Interviewer: The target is UPF0145 protein Ta0182: MSDVIMVNTEYIPGKRIVKVFGTIWGITVRSRGLGGNLVAGLRSLAGGEIKEYTKMLSDARNTAMERLQSAAEQIGANAVINVRFDSSDIGQVMTEIVAYGTAVLVEDVTDNIQRVGLS

The starting design is a 93-residue minibinder: HLTLKEQYAIILDLADKVDPKTLKKLQEKFEKKMEASMDEAGAEINAEDLAEAGGKHSEETFLKARKKVQAKAKELLKKYLAEFIADMEVAAQ

In silico complex, binder last:
């Protein structure tokens, strides 16, 4: 159970970054194909067709996000910014799904923050 | 000894010779072992990076960790596919 803020932006409105821990990640590995069915995945590969479920990808991304959140908690971060997802194939039958971002410690601010240099 | 391509060919040949209920059970066993082993490997790699960098996490350490995870996953895949094949061979008797 955690209150870690997770965003895909480089800042959080109303918050100020007071410490940067660096890049952290959560990784999960799943069978490709329908619901993690290895044999179905191999048959799809042999036929030149690969079918991926939106639900399977969403579940895998949720797991990766949970692991990213746990990594933030372990190091004392209360937010992760610039959250991104990536994936890679492993042996054509497994997929690595990664969530990663910058672990930070944030605090509330009482005034607006403006980024110098924007056009 | 076997390449992943050779393992896949053997699996596809055996899949039609194993009772569908048993095949599902063996596939679930394989997937659970892969997931558990990858969770353990991920935690181990992350702890190693913390110790080495004094708590620092960078894009370089992230990419290094991903390479370690990918290499470990391929190693474990070959191992657990061999176990899966052996189990299927017994089941196909």
């Amino acid at each position: 159970m955690s209150d870690v803020i997770m965003v895909n932006t480089e800042y959080i409105p109303g918050k100020r970054i007071v410490k940067v821990f660096g890049t952290i990640w959560g990784i999960t590995v799943r069978s490709r194909g329908l619901g993690g069915n290895l044999v179905a995945g191999l048959r799809s590969l042999a036929g030149g067709e690969i079918k991926e479920y939106t639900k399977m990808l969403s579940d895998a991304r949720n797991t990766a996000m949970e692991r990213l959140q746990s990594a933030a908690e372990q190091i004392g971060a209360n937010a992760v910014i610039n959250v991104r997802f990536d994936s890679s194939d492993i042996g054509q039958v497994m997929t690595e799904i990664v969530a990663y971002g910058t672990a930070v410690l944030v605090e509330d601010v009482t005034d607006n923050i403006q980024r110098v240099g924007l056009s | 000894h076997l390449t992943l391509k050779e393992q896949y060919a053997i699996i596809l040949d055996l899949a039609d010779k194993v009772d569908p209920k048993t095949l599902k059970k063996l596939q679930e066993k394989f997937e659970k072992k892969m997931e558990a082993s990858m969770d353990e490997a991920g935690a181990e790699i992350n702890a190693e990076d913390l110790a080495e960098a004094g708590g620092k996490h960078s894009e370089e350490t992230f990419l290094k960790a991903r390479k370690k995870v990918q290499a470990k996953a391929k190693e474990l895949l070959k191992k657990y596919l061999a176990e899966f094949i052996a189990d299927m061979e017994v089941a196909a008797q």

Where do they meet?

Designer: The binder's three helices cover target strands bearing Trp25, Ile27, Asp86 and Glu96, and a helix bearing Leu38, Val39 and Leu42. All structures and binding effects here are computed predictions, not measurements.

Interviewer: The first step changes binder Gln27 to Ile and Asp39 to Trp. Is binding lower or higher?

Designer: Neither, by prediction, so the start stays. In helix 2, Ile27 trades hydrogen bonds to target Asn37 and Val39 for packing, while Trp39 replaces a salt bridge to target Arg67 with packing and a backbone hydrogen bond. Gains may offset losses.

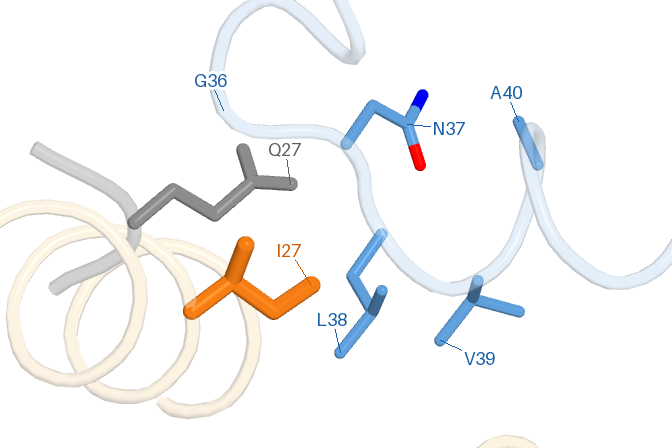
Gln27 to Ile by target Asn37 and Val39, with the old side chain gray, the new orange and the target blue. Only one of the repeated predictions is pictured each time, with dashes for its possible hydrogen bonds; the discussion ignores those that don't recur across predictions.

Interviewer: Does Glu35 to Ser with His57 to Tyr outperform the start?

Designer: It is predicted to, and both changes carry forward. Tyr57, in a loop, keeps the backbone hydrogen bond to target Thr23, and its larger ring also reaches target Phe21 and Ile75. Position 35 only grazes the target either way. Neither change can be credited alone.

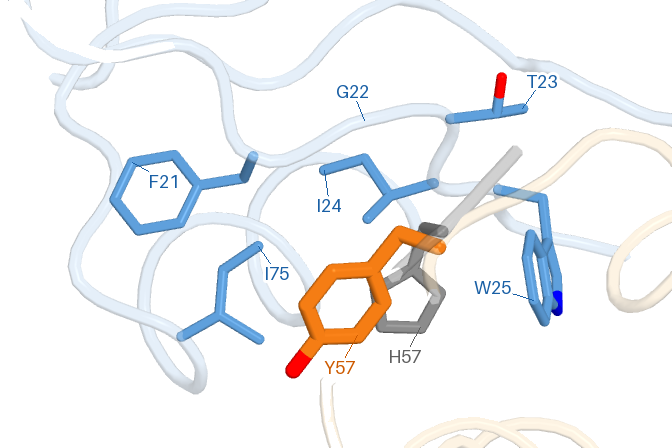
His57 to Tyr beside target Phe21, Thr23 and Ile75.

Interviewer: Does binding get worse or better with Asp16 to Glu and Leu50 to Phe?

Designer: Most likely neither, so both are dropped. Glu16 in helix 1 preserves the salt bridge to target Arg43. Phe50 in helix 2 exchanges target Gln74 and Ile75 for Ile24 and Trp25.

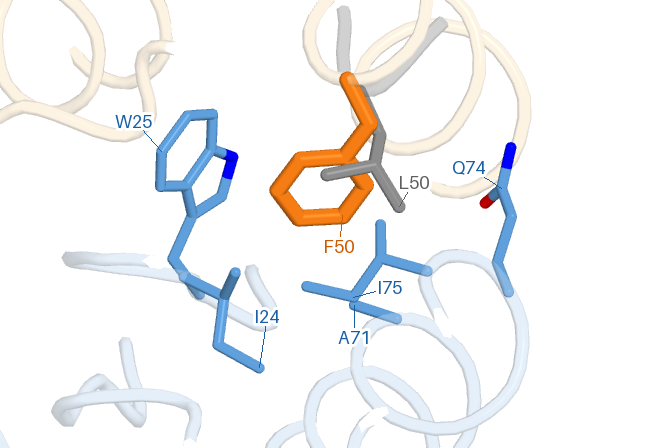
Leu50 to Phe among target Ile24, Trp25 and Ile75.

Interviewer: Tyr57 to His with Thr61 to Val: keep or toss?

Designer: Either, as predicted binding is unaffected; the best design so far stands. His57 loses target Phe21 and Ile75 but holds its backbone bond, suggesting tyrosine's reach matters little. In helix 3, Val61 meets target Trp25 as the similarly shaped threonine does.

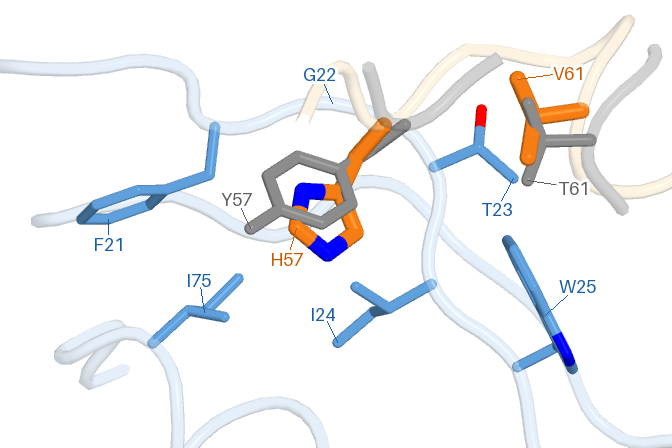
Tyr57 to His and Thr61 to Val near target Thr23 and Trp25.

Interviewer: What happens with Phe62 to Tyr and Arg66 to Ala?

Designer: Predicted binding deteriorates, and the pair is discarded. In helix 3, Ala66 gives up salt bridges to target Asp86 and Glu96 and a hydrogen bond to Ser88. Tyr62 bonds to target Asp86 but leaves Thr23 and Val98, and the binder shifts. This step cannot separate their effects.

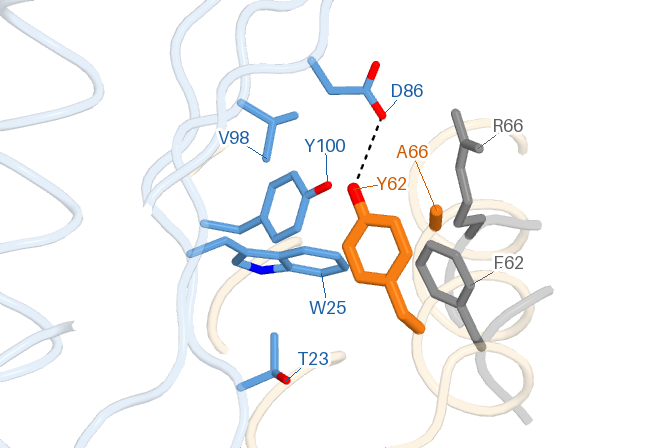
Phe62 to Tyr and Arg66 to Ala near target Trp25 and Asp86, with the old binder overlaid on the new pose.

Interviewer: Is binding lower or higher after Asp49 to Val?

Designer: Higher, by prediction, so Val49 stays. Both side chains, on helix 2, only brush target Trp25, though binder Asn46 now hydrogen-bonds to it. Removing a charge beside that ring may help, but the contacts offer no clear explanation.

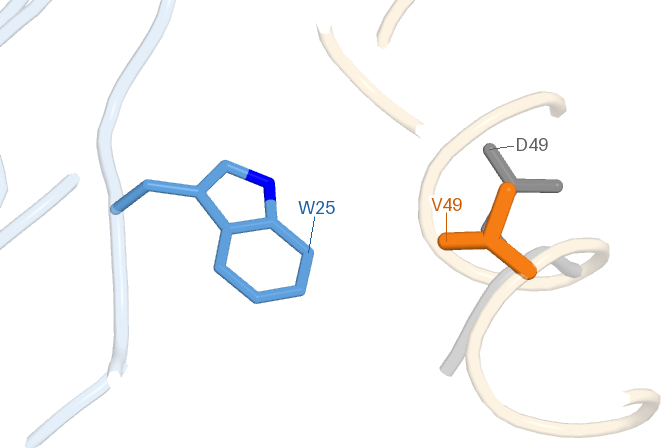
Asp49 to Val by target Trp25, with the old binder overlaid on the new pose.

Interviewer: Does Thr3 to Ser with Tyr57 to Gln outperform the best design so far?

Designer: No, it is predicted to be on par, and is set aside. Position 3 has no lasting target contact. Gln57 loses packing against target Ile24 and Ile75 but retains the backbone bond, which needs no ring.

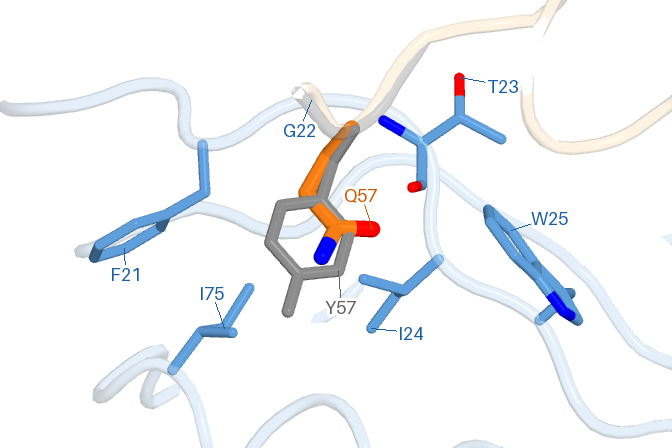
Tyr57 to Gln near target Thr23, Ile24 and Ile75.

Interviewer: Worse or better with Gln70 to Lys and Phe84 to Ile?

Designer: Most likely neither, and neither is kept. In helix 3, Lys70 loses hydrogen bonds to target Ser88 and Glu96 but lies against Ile90 and Glu96. Ile84, still hydrophobic, takes over phenylalanine's contact with target Leu38.

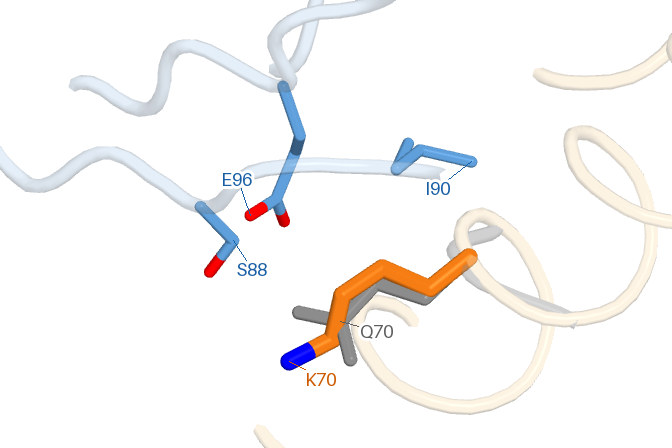
Gln70 to Lys beside target Ser88, Ile90 and Glu96.

Interviewer: Glu31 to His with Arg66 to Pro: keep or toss?

Designer: Toss; predicted binding is far worse. His31 in helix 2 preserves contacts with target Ser31 and Gly36. Pro66 loses arginine's salt bridges and may distort helix 3, since proline cannot donate a backbone hydrogen bond. Binder Tyr57 also loses its bond to target Thr23.

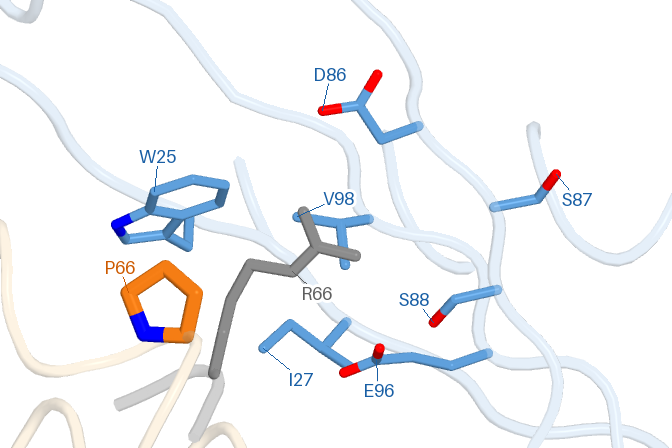
Arg66 to Pro facing target Asp86, Ser88 and Glu96.

Interviewer: What happens with Met34 to Tyr and Asp39 to Ser?

Designer: Modelled binding stays level, so nothing carries forward. Tyr34 in helix 2 keeps target Met94 and adds Val29, while Ser39 forfeits salt bridges to target Arg30 and Arg67. Perhaps the packing compensates, or those bridges contribute little.

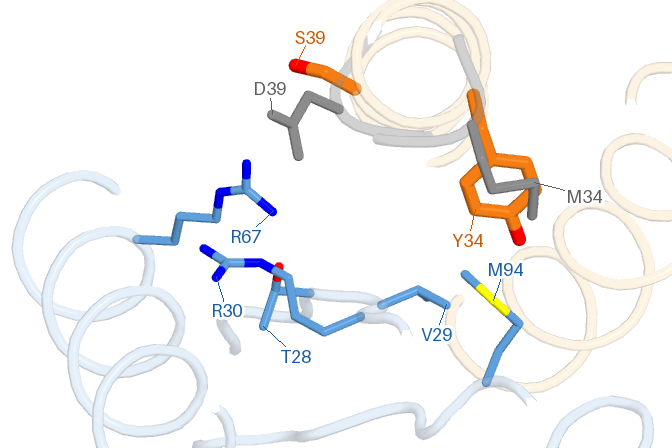
Met34 to Tyr and Asp39 to Ser near target Val29, Arg67 and Met94.

Interviewer: Is binding lower or higher after Thr61 to Leu and Arg66 to Ile?

Designer: Far lower, by prediction, so both go. Leu61 loses target Trp25, and Ile66 keeps target Val98 but none of arginine's polar partners. As with proline, the backbone bond to target Thr23 disappears, suggesting the disturbance spreads to the binder's loop.

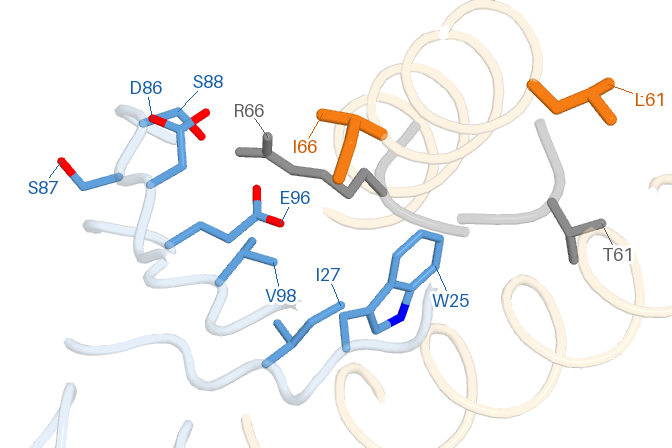
Thr61 to Leu and Arg66 to Ile near target Trp25, Asp86 and Val98.

Interviewer: Does Val69 to Lys with Lys74 to His outperform the best design so far?

Designer: No, it is predicted to underperform and is dropped. In helix 3, Lys69 still touches target Ile27, but a charged residue probably suits that hydrophobic spot less than valine. His74 makes fuller contact with target Ile90; its own effect is unclear.

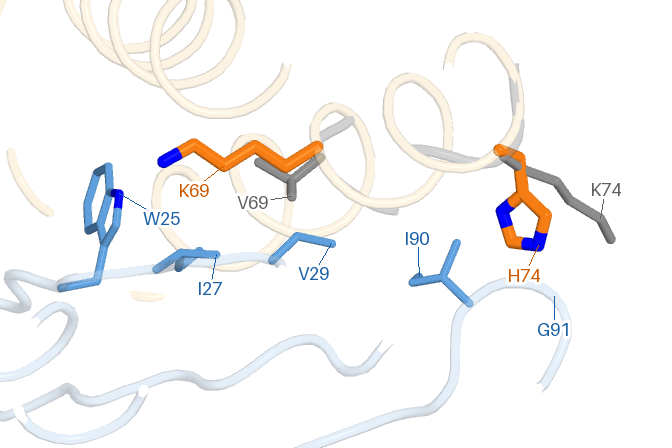
Val69 to Lys and Lys74 to His by target Ile27 and Ile90.

Interviewer: Worse or better with Phe62 to Tyr alone?

Designer: Most likely neither, so Phe62 remains. Either ring nestles among target Thr23, Trp25, Val98 and Tyr100. That points to Ala66 as the likelier cause of the earlier paired loss.

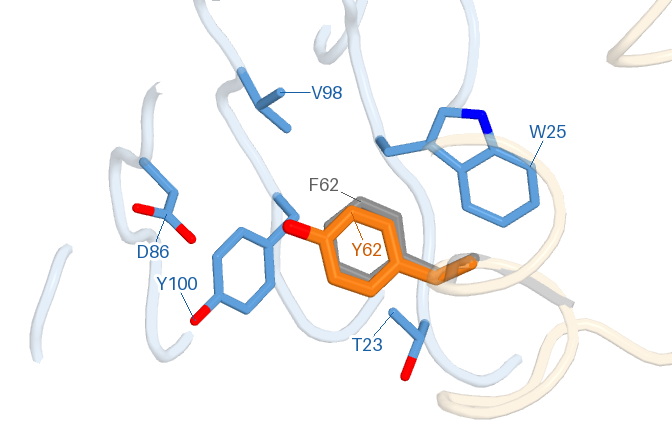
Phe62 to Tyr among target Thr23, Trp25, Val98 and Tyr100.

Interviewer: Gly42 to Ile with Tyr57 to His: keep or toss?

Designer: Keep both; predicted binding improves. Where glycine makes no stable contact, Ile42 reaches from helix 2 onto target Ile27 and Thr28. His57 loses target Ile75 but keeps its backbone bond. Since histidine appears in an earlier neutral pair, the new hydrophobic packing is the likelier cause, though it is not isolated.

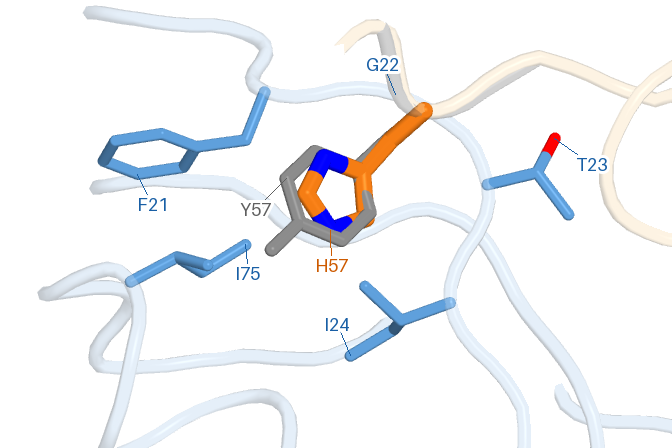
Tyr57 to His beside target Thr23, Ile24 and Ile75.

Interviewer: What happens with Tyr8 to Thr and Phe62 to Ser?

Designer: Computed binding deteriorates, so both rings stay. Thr8 in helix 1 keeps target Leu42 but loses Val93 and a hydrogen bond to Gly91. Ser62 retains only target Trp25. The smaller side chains probably leave hydrophobic surface uncovered.

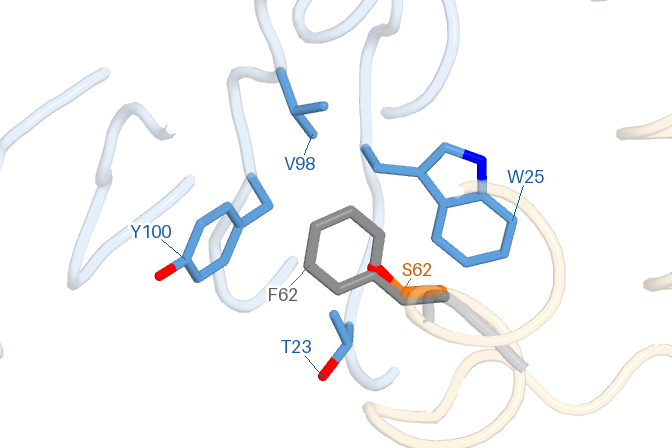
Phe62 to Ser near target Trp25, Val98 and Tyr100.

Interviewer: Is binding lower or higher after Phe62 to Tyr and Ala65 to Glu?

Designer: Essentially the same, by prediction, and neither is adopted. Tyr62 preserves the ring's contacts. Nearby, Glu65 adds contact with target Ile27 and a hydrogen bond to Trp25, but binder Asn46 loses its own bond there, perhaps an even trade.

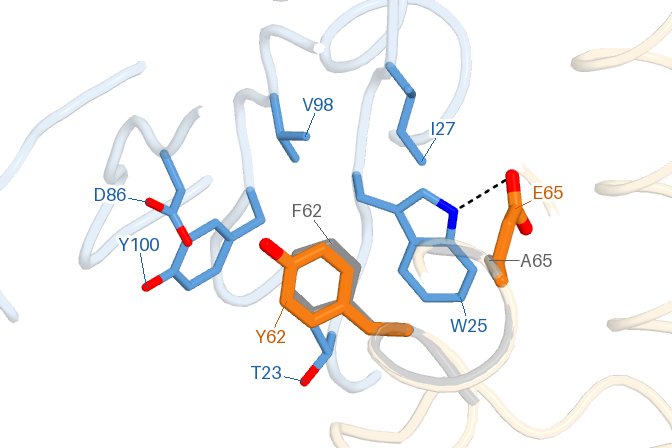
Phe62 to Tyr and Ala65 to Glu by target Trp25, Ile27 and Tyr100.

Interviewer: Does Leu50 to Met with Arg66 to Asp outperform the best design so far?

Designer: No, predicted performance is on par, so both are left behind. Met50 rests on target Trp25 as leucine does. Asp66 loses the salt bridges and puts negative charge near target Glu96. New contacts elsewhere, including binder Glu59 with target Thr23, hardly explain this tolerance, so lost salt bridges alone cannot account for the other results at 66.

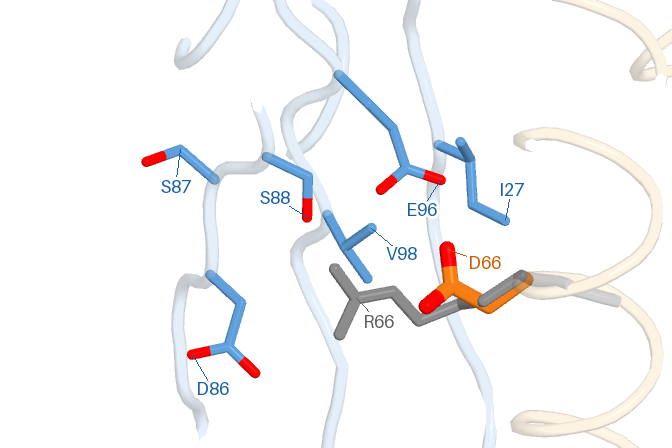
Arg66 to Asp facing target Asp86, Ser88 and Glu96.

Interviewer: Which design is best overall?

Designer: The one carrying Glu35 to Ser, Gly42 to Ile and Asp49 to Val, with His57 restored. Its interface is confidently modelled, and its predicted binding is far better than the start's: HLTLKEQYAIILDLADKVDPKTLKKLQEKFEKKMSASMDEAIAEINAEVLAEAGGKHSEETFLKARKKVQAKAKELLKKYLAEFIADMEVAAQ

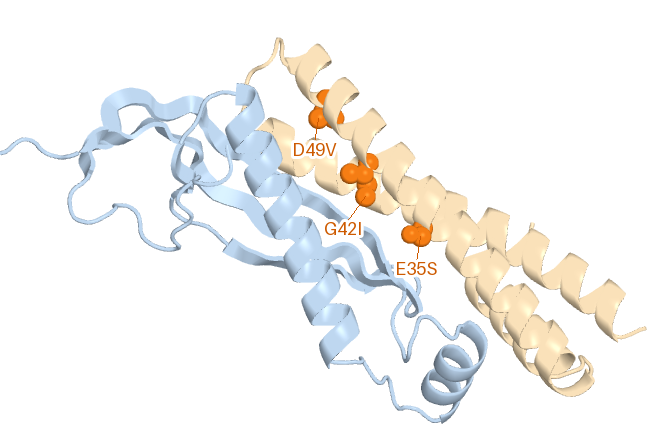
The final complex, target pale blue and binder pale orange, with side chains that differ from the start as orange spheres.

Interviewer: What does this target want from a binder?

Designer: The predictions favor hydrophobic cover around target Trp25 and Ile27: binder Ile42, Val49, Val69 and an aromatic ring at 62. Binder Tyr8, Leu12 and Phe84 cover the target helix. At binder position 57, the backbone bond to target Thr23 seems to matter more than the side chain.

Arginine is the safest choice at binder position 66, opposite the target's acidic pair, although aspartate is tolerated alongside Met50. Judging from paired changes, the predictions disfavor alanine and especially proline or isoleucine at 66, lysine at 69, and shrinking the rings at 8 and 62 together.